# Mutating a helical minibinder against a MerR family regulator

The site on this MerR family transcriptional regulator poses a problem of mixed chemistry. Leucines, a valine and a tryptophan lie among lysines, arginines and a glutamate on a mostly helical surface. A binder has to cover the greasy side chains while leaving the charged ones with partners or access to water.

Target: MSKTYSISELASEFDLTTRSIRFYEDQELLHPTRRGQTRVYSSKDRVRLKLTIRGKRLGFSLAEIRELFELWDETRSGSKKQLHLMLSKIGERRAALDQQMKDITMVQLELESAEIRCRQALEELLEKEPQETQNEEEHASSADKASAPSSATMH

Starting binder, 88 residues: QDIDDEMLEIAEEMKEAAKDEDGVSAFRKELRGLLAALAADDDDDDDDDKERLRRFLEFILAAMAMLDLDDIIEFADVMIEEIKEDMQ

This is the structural model for those sequences.
Amino acid sequence: MSKTYSISELASEFDLTTRSIRFYEDQELLHPTRRGQTRVYSSKDRVRLKLTIRGKRLGFSLAEIRELFELWDETRSGSKKQLHLMLSKIGERRAALDQQMKDITMVQLELESAEIRCRQALEELLEKEPQETQNEEEHASSADKASAPSSATMH
Amino acid sequence: QDIDDEMLEIAEEMKEAAKDEDGVSAFRKELRGLLAALAADDDDDDDDDKERLRRFLEFILAAMAMLDLDDIIEFADVMIEEIKEDMQ
Repeated sequence: MSKTYSISELASEFDLTTRSIRFYEDQELLHPTRRGQTRVYSSKDRVRLKLTIRGKRLGFSLAEIRELFELWDETRSGSKKQLHLMLSKIGERRAALDQQMKDITMVQLELESAEIRCRQALEELLEKEPQETQNEEEHASSADKASAPSSATMH
Repeated sequence: QDIDDEMLEIAEEMKEAAKDEDGVSAFRKELRGLLAALAADDDDDDDDDKERLRRFLEFILAAMAMLDLDDIIEFADVMIEEIKEDMQ
């Protein structure tokens, strides 16, 4: 049963601000997970925070401390690291496909709209052509009273 | 021998050693000896397990230099949990 910590609990325990803890996360020294929008820190994160504070007191740079934590991560089973890498790559591909699906949907909507406009313009031309033909045969001036065909596409 | 079993044994030994300063000192000396033996064993094979063990020992030695006894016990517990998860 791994214990977890809130940012406030860690800040209080180590006499730090929550801004400092977020800064260490930004520097890749802490790796909280998320429960909704809330950061959840593990026991490993707590140990990392202790090592960070102590390492700074001993004169190590944050970069040197980060290298230590990279060693820690590298001792884990290659299988687990490989699966996380695969999951990351799968996630990237799914996001790209989701964007392609959105783009296709947009084009389909644009084509549907264009089809409706073309069908309406065609109906107006067919309606006016029979009457214009009849008007030319029966009444020469009736074509001027019809609405202008709206065959032009508006941008 | 499975490298994960060896790493687990080392982490459990670290936790036991952290009962007092003498235990920690003796354990660190033992790990430095093991690390030196790994360096002297220049095997022609690219052995990922041997490299993982070397990095594991280097990490432990560095972390123990930074932690007091109670923190070493917590550190050991975190490592033991991680290694057991990797073995499943």

Nothing here is measured at the bench: structures and outcomes alike are computed. Each variant is made from, and compared with, the best design so far, called the template.

## Met7Gln

Binder Met7, in helix 1, rests against target Thr75. Predicted affinity following Met7Gln turns out higher, and this variant becomes the template. Gln7 hydrogen-bonds to target Arg76, and binder Met79 gains contact with target Trp72. An amide probably suits this polar spot because it offers hydrogen bonds that methionine cannot match.

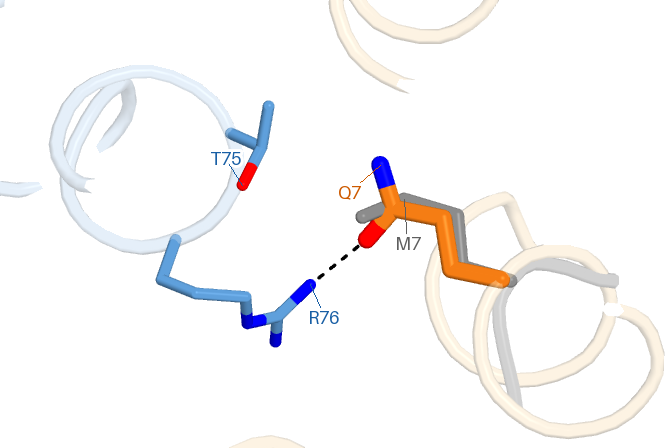
Met7Gln beside target Thr75 and Arg76, with the old side chain gray, the new one orange and target residues blue. These views use one predicted model apiece and draw its polar contacts as dashes; the text follows the consensus of the predictions, so the two can differ.

## Phe59Tyr, Asp68Ser, Glu81Gln

Binder Phe59 lies against target Leu68, Leu71 and Trp72, binder Asp68 forms a salt bridge with target Arg54, and binder Glu81 hydrogen-bonds to target Ser2. Here the three mutations keep predicted binding steady, so the template stays. Tyr59 trades target Leu71 for Phe69, Gln81 keeps the hydrogen bond, and Ser68 only grazes Arg54. Gains and losses may cancel.

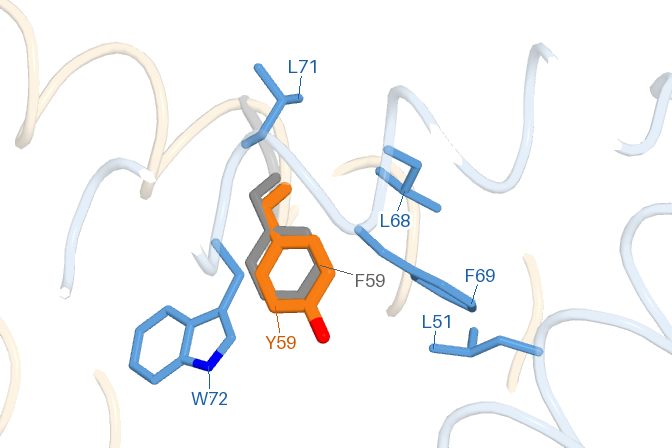
Phe59Tyr among target Leu51, Leu68, Phe69, Leu71 and Trp72.

## Gln7Glu

Binder Gln7 hydrogen-bonds to target Arg76. The computed verdict on Gln7Glu is an impaired binder, and it is set aside. Glu7 does form a salt bridge with Arg76, but binder Asp86 already pairs with that arginine in the starting design. Another carboxylate may not repay the cost of shedding its water.

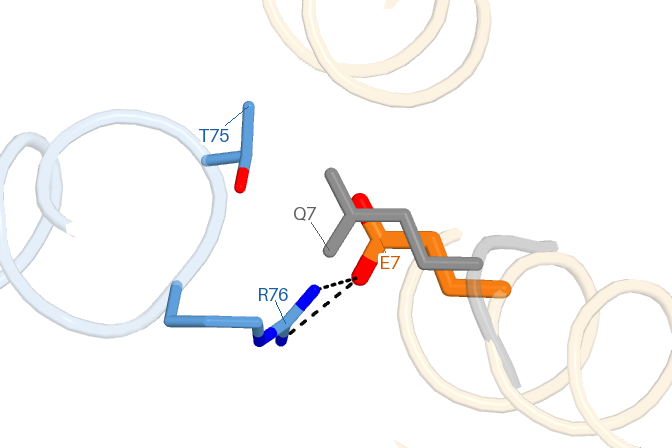
Gln7Glu beside target Thr75 and Arg76.

## Arg55Asn, Phe75Leu

Binder Arg55, in helix 3, touches target Leu71 and forms a salt bridge with target Glu74. Binder Phe75, in helix 4, meets target Val47 and Trp72. Together the mutations greatly improve predicted binding, and both enter the template. Asn55 gives up the salt bridge but fits against target Leu71, Glu74 and Thr75, while Leu75 keeps the ring's partners. Smaller side chains may let the helices seat better, though neither mutation can be credited alone.

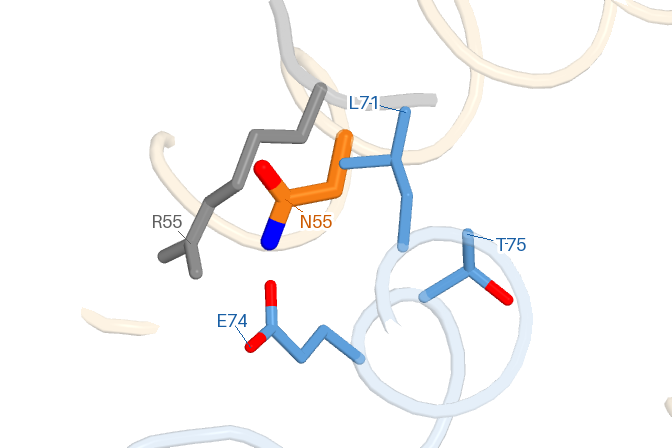
Arg55Asn beside target Leu71, Glu74 and Thr75.

## Asp4Glu, Phe56Tyr, Asp68Ser

Binder Asp4 and Asp68 form salt bridges with target Arg76 and Arg54 respectively, and binder Phe56 leans on target Thr75. For these mutations, the model expects binding to fall, and the template is unchanged. Tyr56 still meets Thr75, but both salt bridges go, as does the hydrogen bond from binder Gln7 to Arg76. New polar contacts from binder Glu82 and Asp86 apparently do not make up for them.

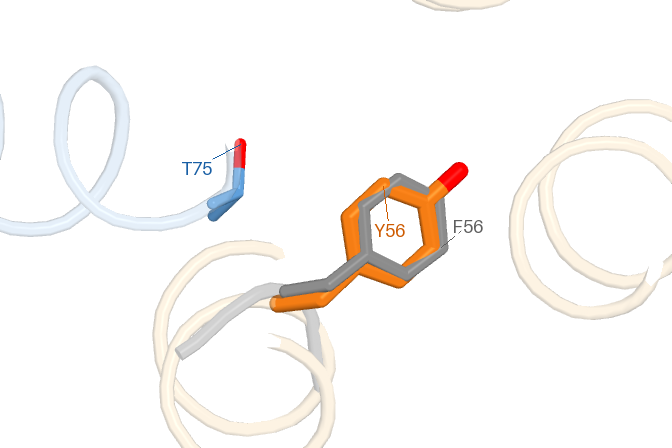
Phe56Tyr beside target Thr75.

## Asp48Gln, Glu58Phe, Glu82Ala

Binder Asp48 touches target Lys80, and binder Glu58 brushes target Leu71. Binder Glu82 pairs with target Lys44 and lies against Arg76. These mutations render the binder far less potent in the prediction, and none is kept. The pose shifts, with Phe58 against target Leu83 and Leu87, while Gln48 and Ala82 make no lasting contact. Binder Gln7 and Arg52 lose their hydrogen bonds around target Thr75. The new ring may draw the binder off its seat, or the lost acids may release it.

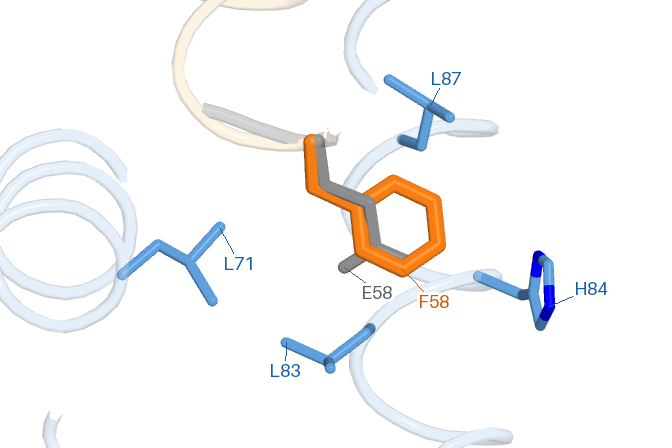
Glu58Phe with target Leu71, Leu83, His84 and Leu87, the old binder overlaid on the new pose.

## Asp68Asn, Asp71Trp

Binder Asp68, in a loop, pairs with target Arg54, and binder Asp71, in helix 4, pairs with both Lys50 and Arg54. Predicted affinity following these mutations turns out much lower, so the template stands. The binder adopts a different pose, with Trp71 among target residues including Leu51, Leu58 and Phe60, and Asn68 just reaching Leu58. Burying an indole seems a poor exchange for the salt bridges to this basic patch.

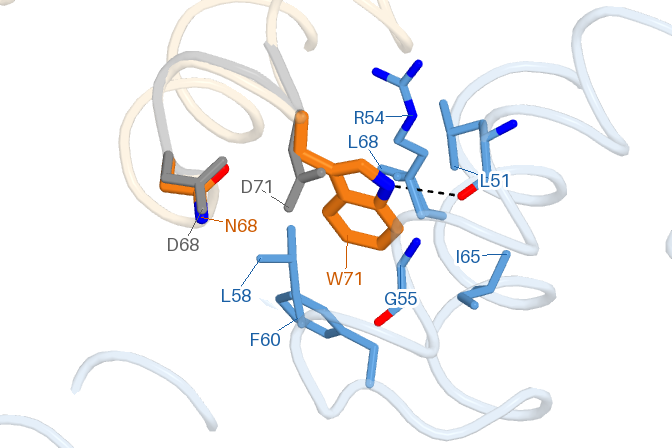
Asp71Trp and Asp68Asn near target Leu51, Arg54, Leu58 and Phe60, the old binder overlaid on the new pose.

## Asp4Ser, Phe59Met, Leu67Phe

Binder Asp4 pairs with target Arg76, binder Phe59 covers target Leu68, Leu71 and Trp72, and binder Leu67 touches target Leu51. Here the mutations lower predicted binding sharply and are dropped. Phe67 additionally reaches target Val47, but Met59 loses Leu68 and Ser4 has no stable partner. Binder Gln7 and Arg52 also lose their hydrogen bonds around target Thr75, suggesting that this end of the interface loosens.

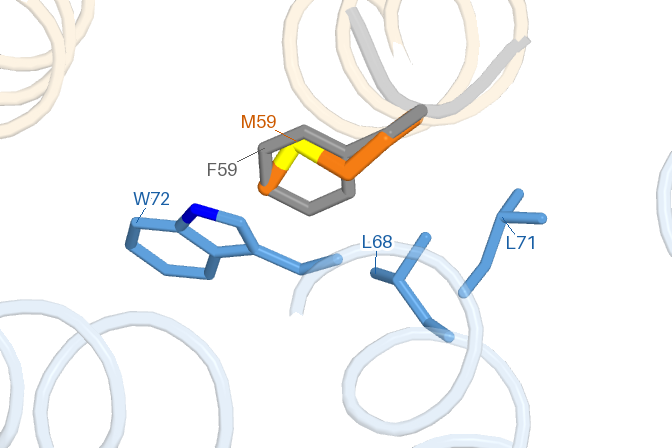
Phe59Met with target Leu68, Leu71 and Trp72, the old binder overlaid on the new pose.

## Gln7Met, Phe56Leu

Binder Gln7 hydrogen-bonds to target Arg76 and the backbone of Thr75, and binder Phe56 also touches Thr75. The computed verdict is an equivalent binder, which leaves the template in place. Met7 and Leu56 both rest on Thr75, and binder Arg52 and Asn55 gain hydrogen bonds to the target backbone. Since glutamine earlier outperformed methionine, these contacts or Leu56 may offset the reversal.

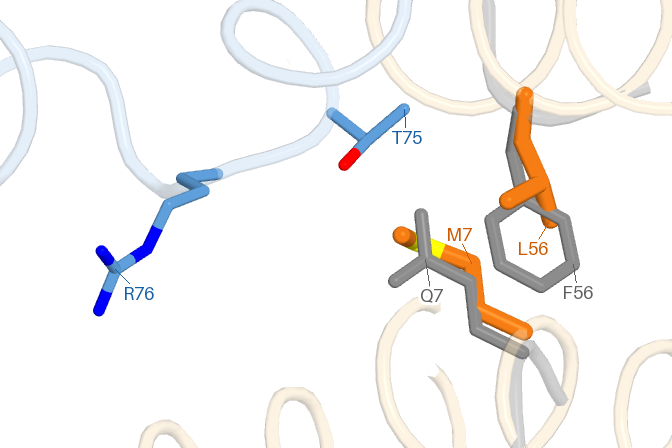
Gln7Met and Phe56Leu beside target Thr75 and Arg76.

## Glu21Pro

Binder Glu21, in helix 2, has no persistent contact with the target. Glu21Pro doesn't move predicted binding and is not adopted. Pro21 makes no lasting contact either, so distance from the interface probably explains the tolerance.

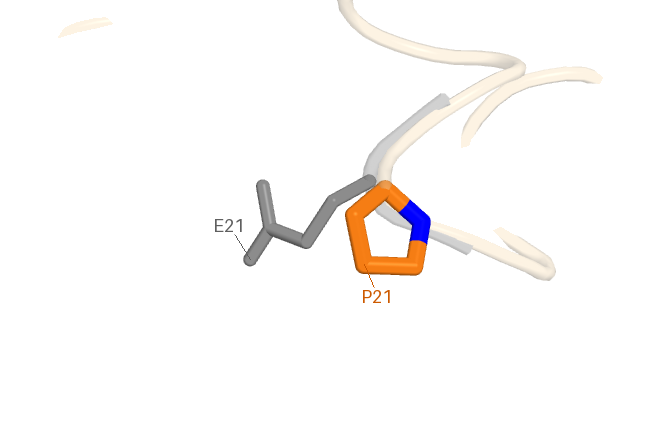
Glu21Pro, with no target residue near enough to draw.

## Glu58Lys

Binder Glu58 only skims target Leu71. For Glu58Lys, the model expects binding to hold, and the template stays. Lys58 is just as peripheral, which suggests that the sign of the charge here matters little.

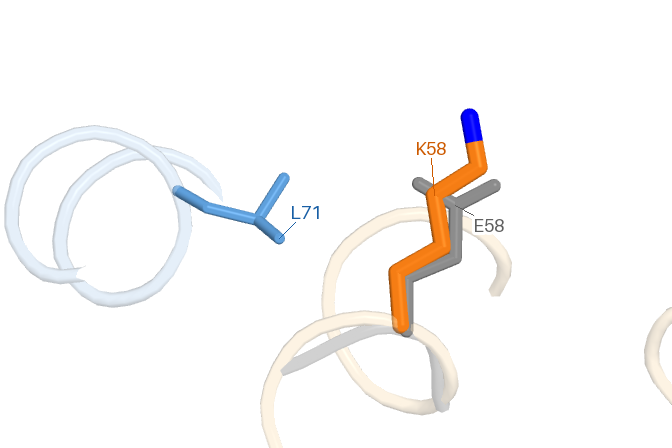
Glu58Lys beside target Leu71.

## Asp4Asn, Gln7Leu

Binder Asp4 and Gln7 both make polar contacts with target Arg76, and Gln7 also bonds to the Thr75 backbone. The mutations render the binder less potent in the prediction and are discarded. Asn4 finds no regular partner, and Leu7 hardly reaches Thr75. The likely cost is the loss of helix 1's polar attachment.

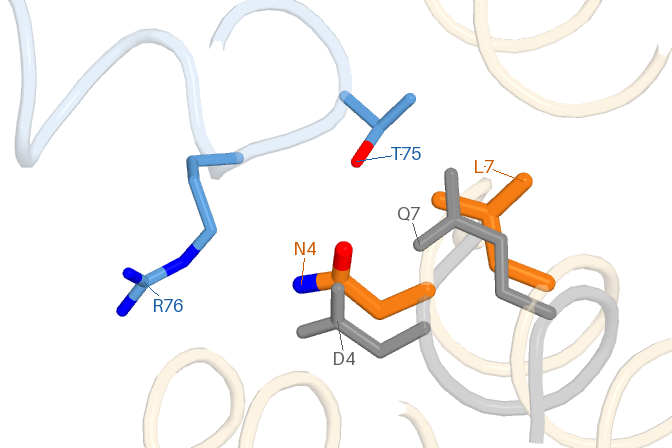
Gln7Leu and Asp4Asn beside target Thr75 and Arg76.

## Arg52Lys, Glu58Pro, Glu74His

Binder Arg52 hydrogen-bonds to the backbone of target Thr75, close to the like-charged Arg76, and binder Glu58 grazes target Leu71. Binder Glu74 pairs with target Arg46 and Lys50 and touches Val47. Predicted affinity following these mutations turns out far lower, and the template is retained. The model cannot place this variant reliably, so its contacts are unknown. A proline within helix 3 and the loss of the Glu74 charge are both plausible causes.

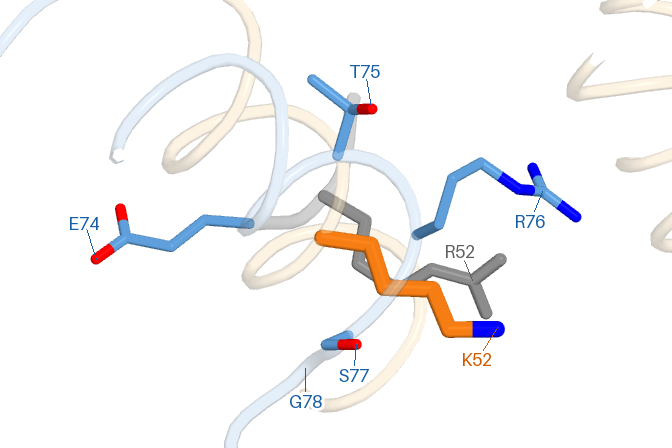
Arg52Lys near target Glu74, Thr75, Arg76 and Gly78, the variant overlaid on the earlier design's pose.

## Phe56Leu, Ala62Ile, Ala65Ser

In binder helix 3, Phe56 touches target Thr75, Ala62 just reaches target Leu68, and Ala65 makes no lasting contact. Here the mutations raise predicted binding, and all three join the template. Leu56 keeps Thr75 and Ser65 remains free, while Ile62 and binder Met66 now press against target Leu68. Fuller coverage of that leucine is a likely reason, although no variant isolates Ala62Ile.

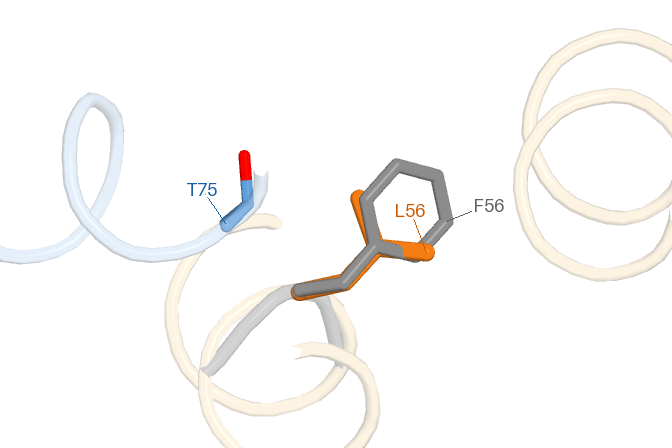
Phe56Leu beside target Thr75.

## Asp4Pro

Binder Asp4 forms a salt bridge with target Arg76. The computed verdict on Asp4Pro is an impaired binder, so aspartate stays. Pro4 loses the contact, as glutamate, serine and asparagine did. This single mutation supports a role for the salt bridge, though proline may also alter the start of helix 1.

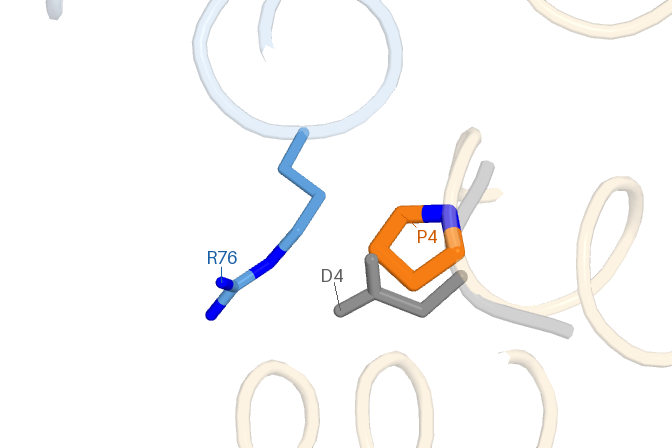
Asp4Pro beside target Arg76.

## Leu75Tyr

Binder Leu75 sits against target Val47 and Trp72. Leu75Tyr severely impairs predicted binding and is not carried forward. No trustworthy pose emerges to explain why. Phenylalanine was accommodated here in earlier designs, so the trouble may be a hydroxyl forced into a snug, nonpolar space.

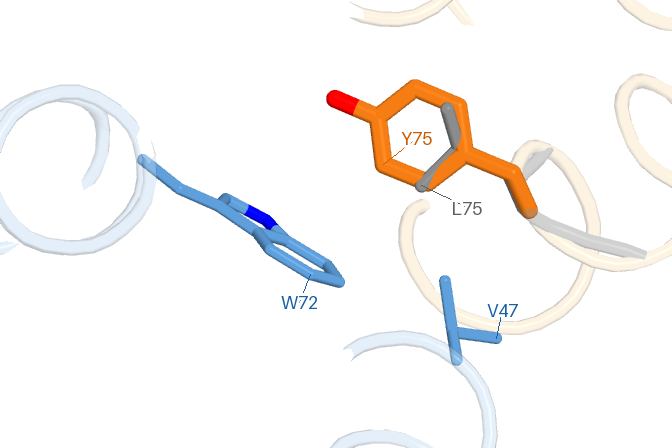
Leu75Tyr near target Val47 and Trp72, the variant overlaid on the earlier design's pose.

## Gln7Tyr, Asp48Glu

Binder Gln7 hydrogen-bonds to target Thr75 and Arg76, and binder Asp48 brushes target Gly78. For this pair, the model expects binding to fall, and the template stays. Tyr7 lies against Thr75 and Arg76 and hydrogen-bonds to target Trp72 instead, while Glu48 remains marginal. Binder Asn55 loses contact with target Glu74 and Thr75, hinting that the bulky ring displaces helix 3.

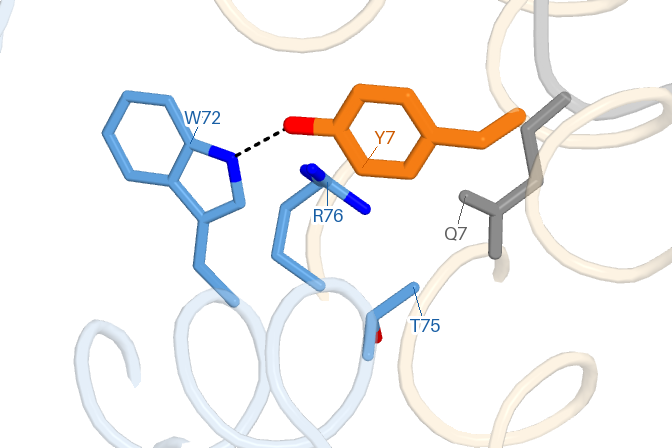
Gln7Tyr with target Trp72, Thr75 and Arg76.

## What the target wants from a binder

The best design carries Met7Gln, Arg55Asn, Phe56Leu, Ala62Ile, Ala65Ser and Phe75Leu. It has a confidently modelled interface and is predicted to bind far better than the start.

Final binder: QDIDDEQLEIAEEMKEAAKDEDGVSAFRKELRGLLAALAADDDDDDDDDKERLRNLLEFILIAMSMLDLDDIIELADVMIEEIKEDMQ

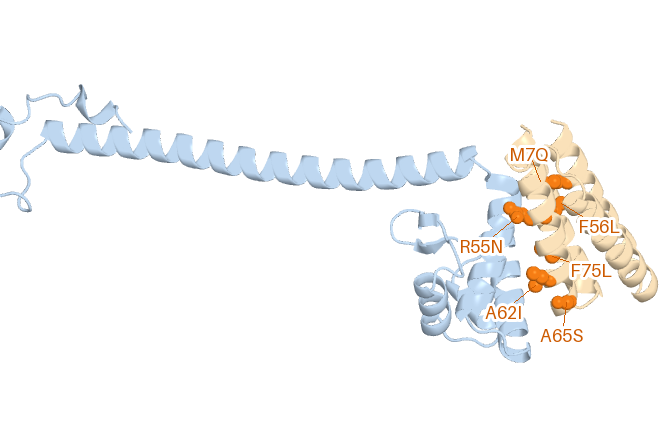
The final complex, with the target pale blue, the binder pale orange and side chains that differ from the start as orange spheres.

The predictions favor a nonpolar center. Binder Phe59, Ile62, Met66 and Leu67 cover target Leu51, Leu58, Leu68 and Leu71. Binder Leu75, Val78 and Met79 gather around target Trp72, with Leu75 also touching Val47.

Around that center they favor acids facing the target's bases. Binder Asp68, Asp71 and Glu74 serve target Arg46, Lys50 and Arg54, binder Glu82 meets target Lys44, and binder Asp4 and Asp86 meet target Arg76. Near target Thr75, the preferred design has neutral amides at binder positions 7 and 55, alongside Arg52 and Leu56.

On the binder, the predictions argue against glutamate at 7, tyrosine at 75 and replacing Asp4. Large aromatics at 7, 58 or 71 also fare poorly, though only in combination with other mutations. A new salt bridge or a larger greasy contact does not by itself make a better predicted binder, especially when the existing polar contacts are given up for it.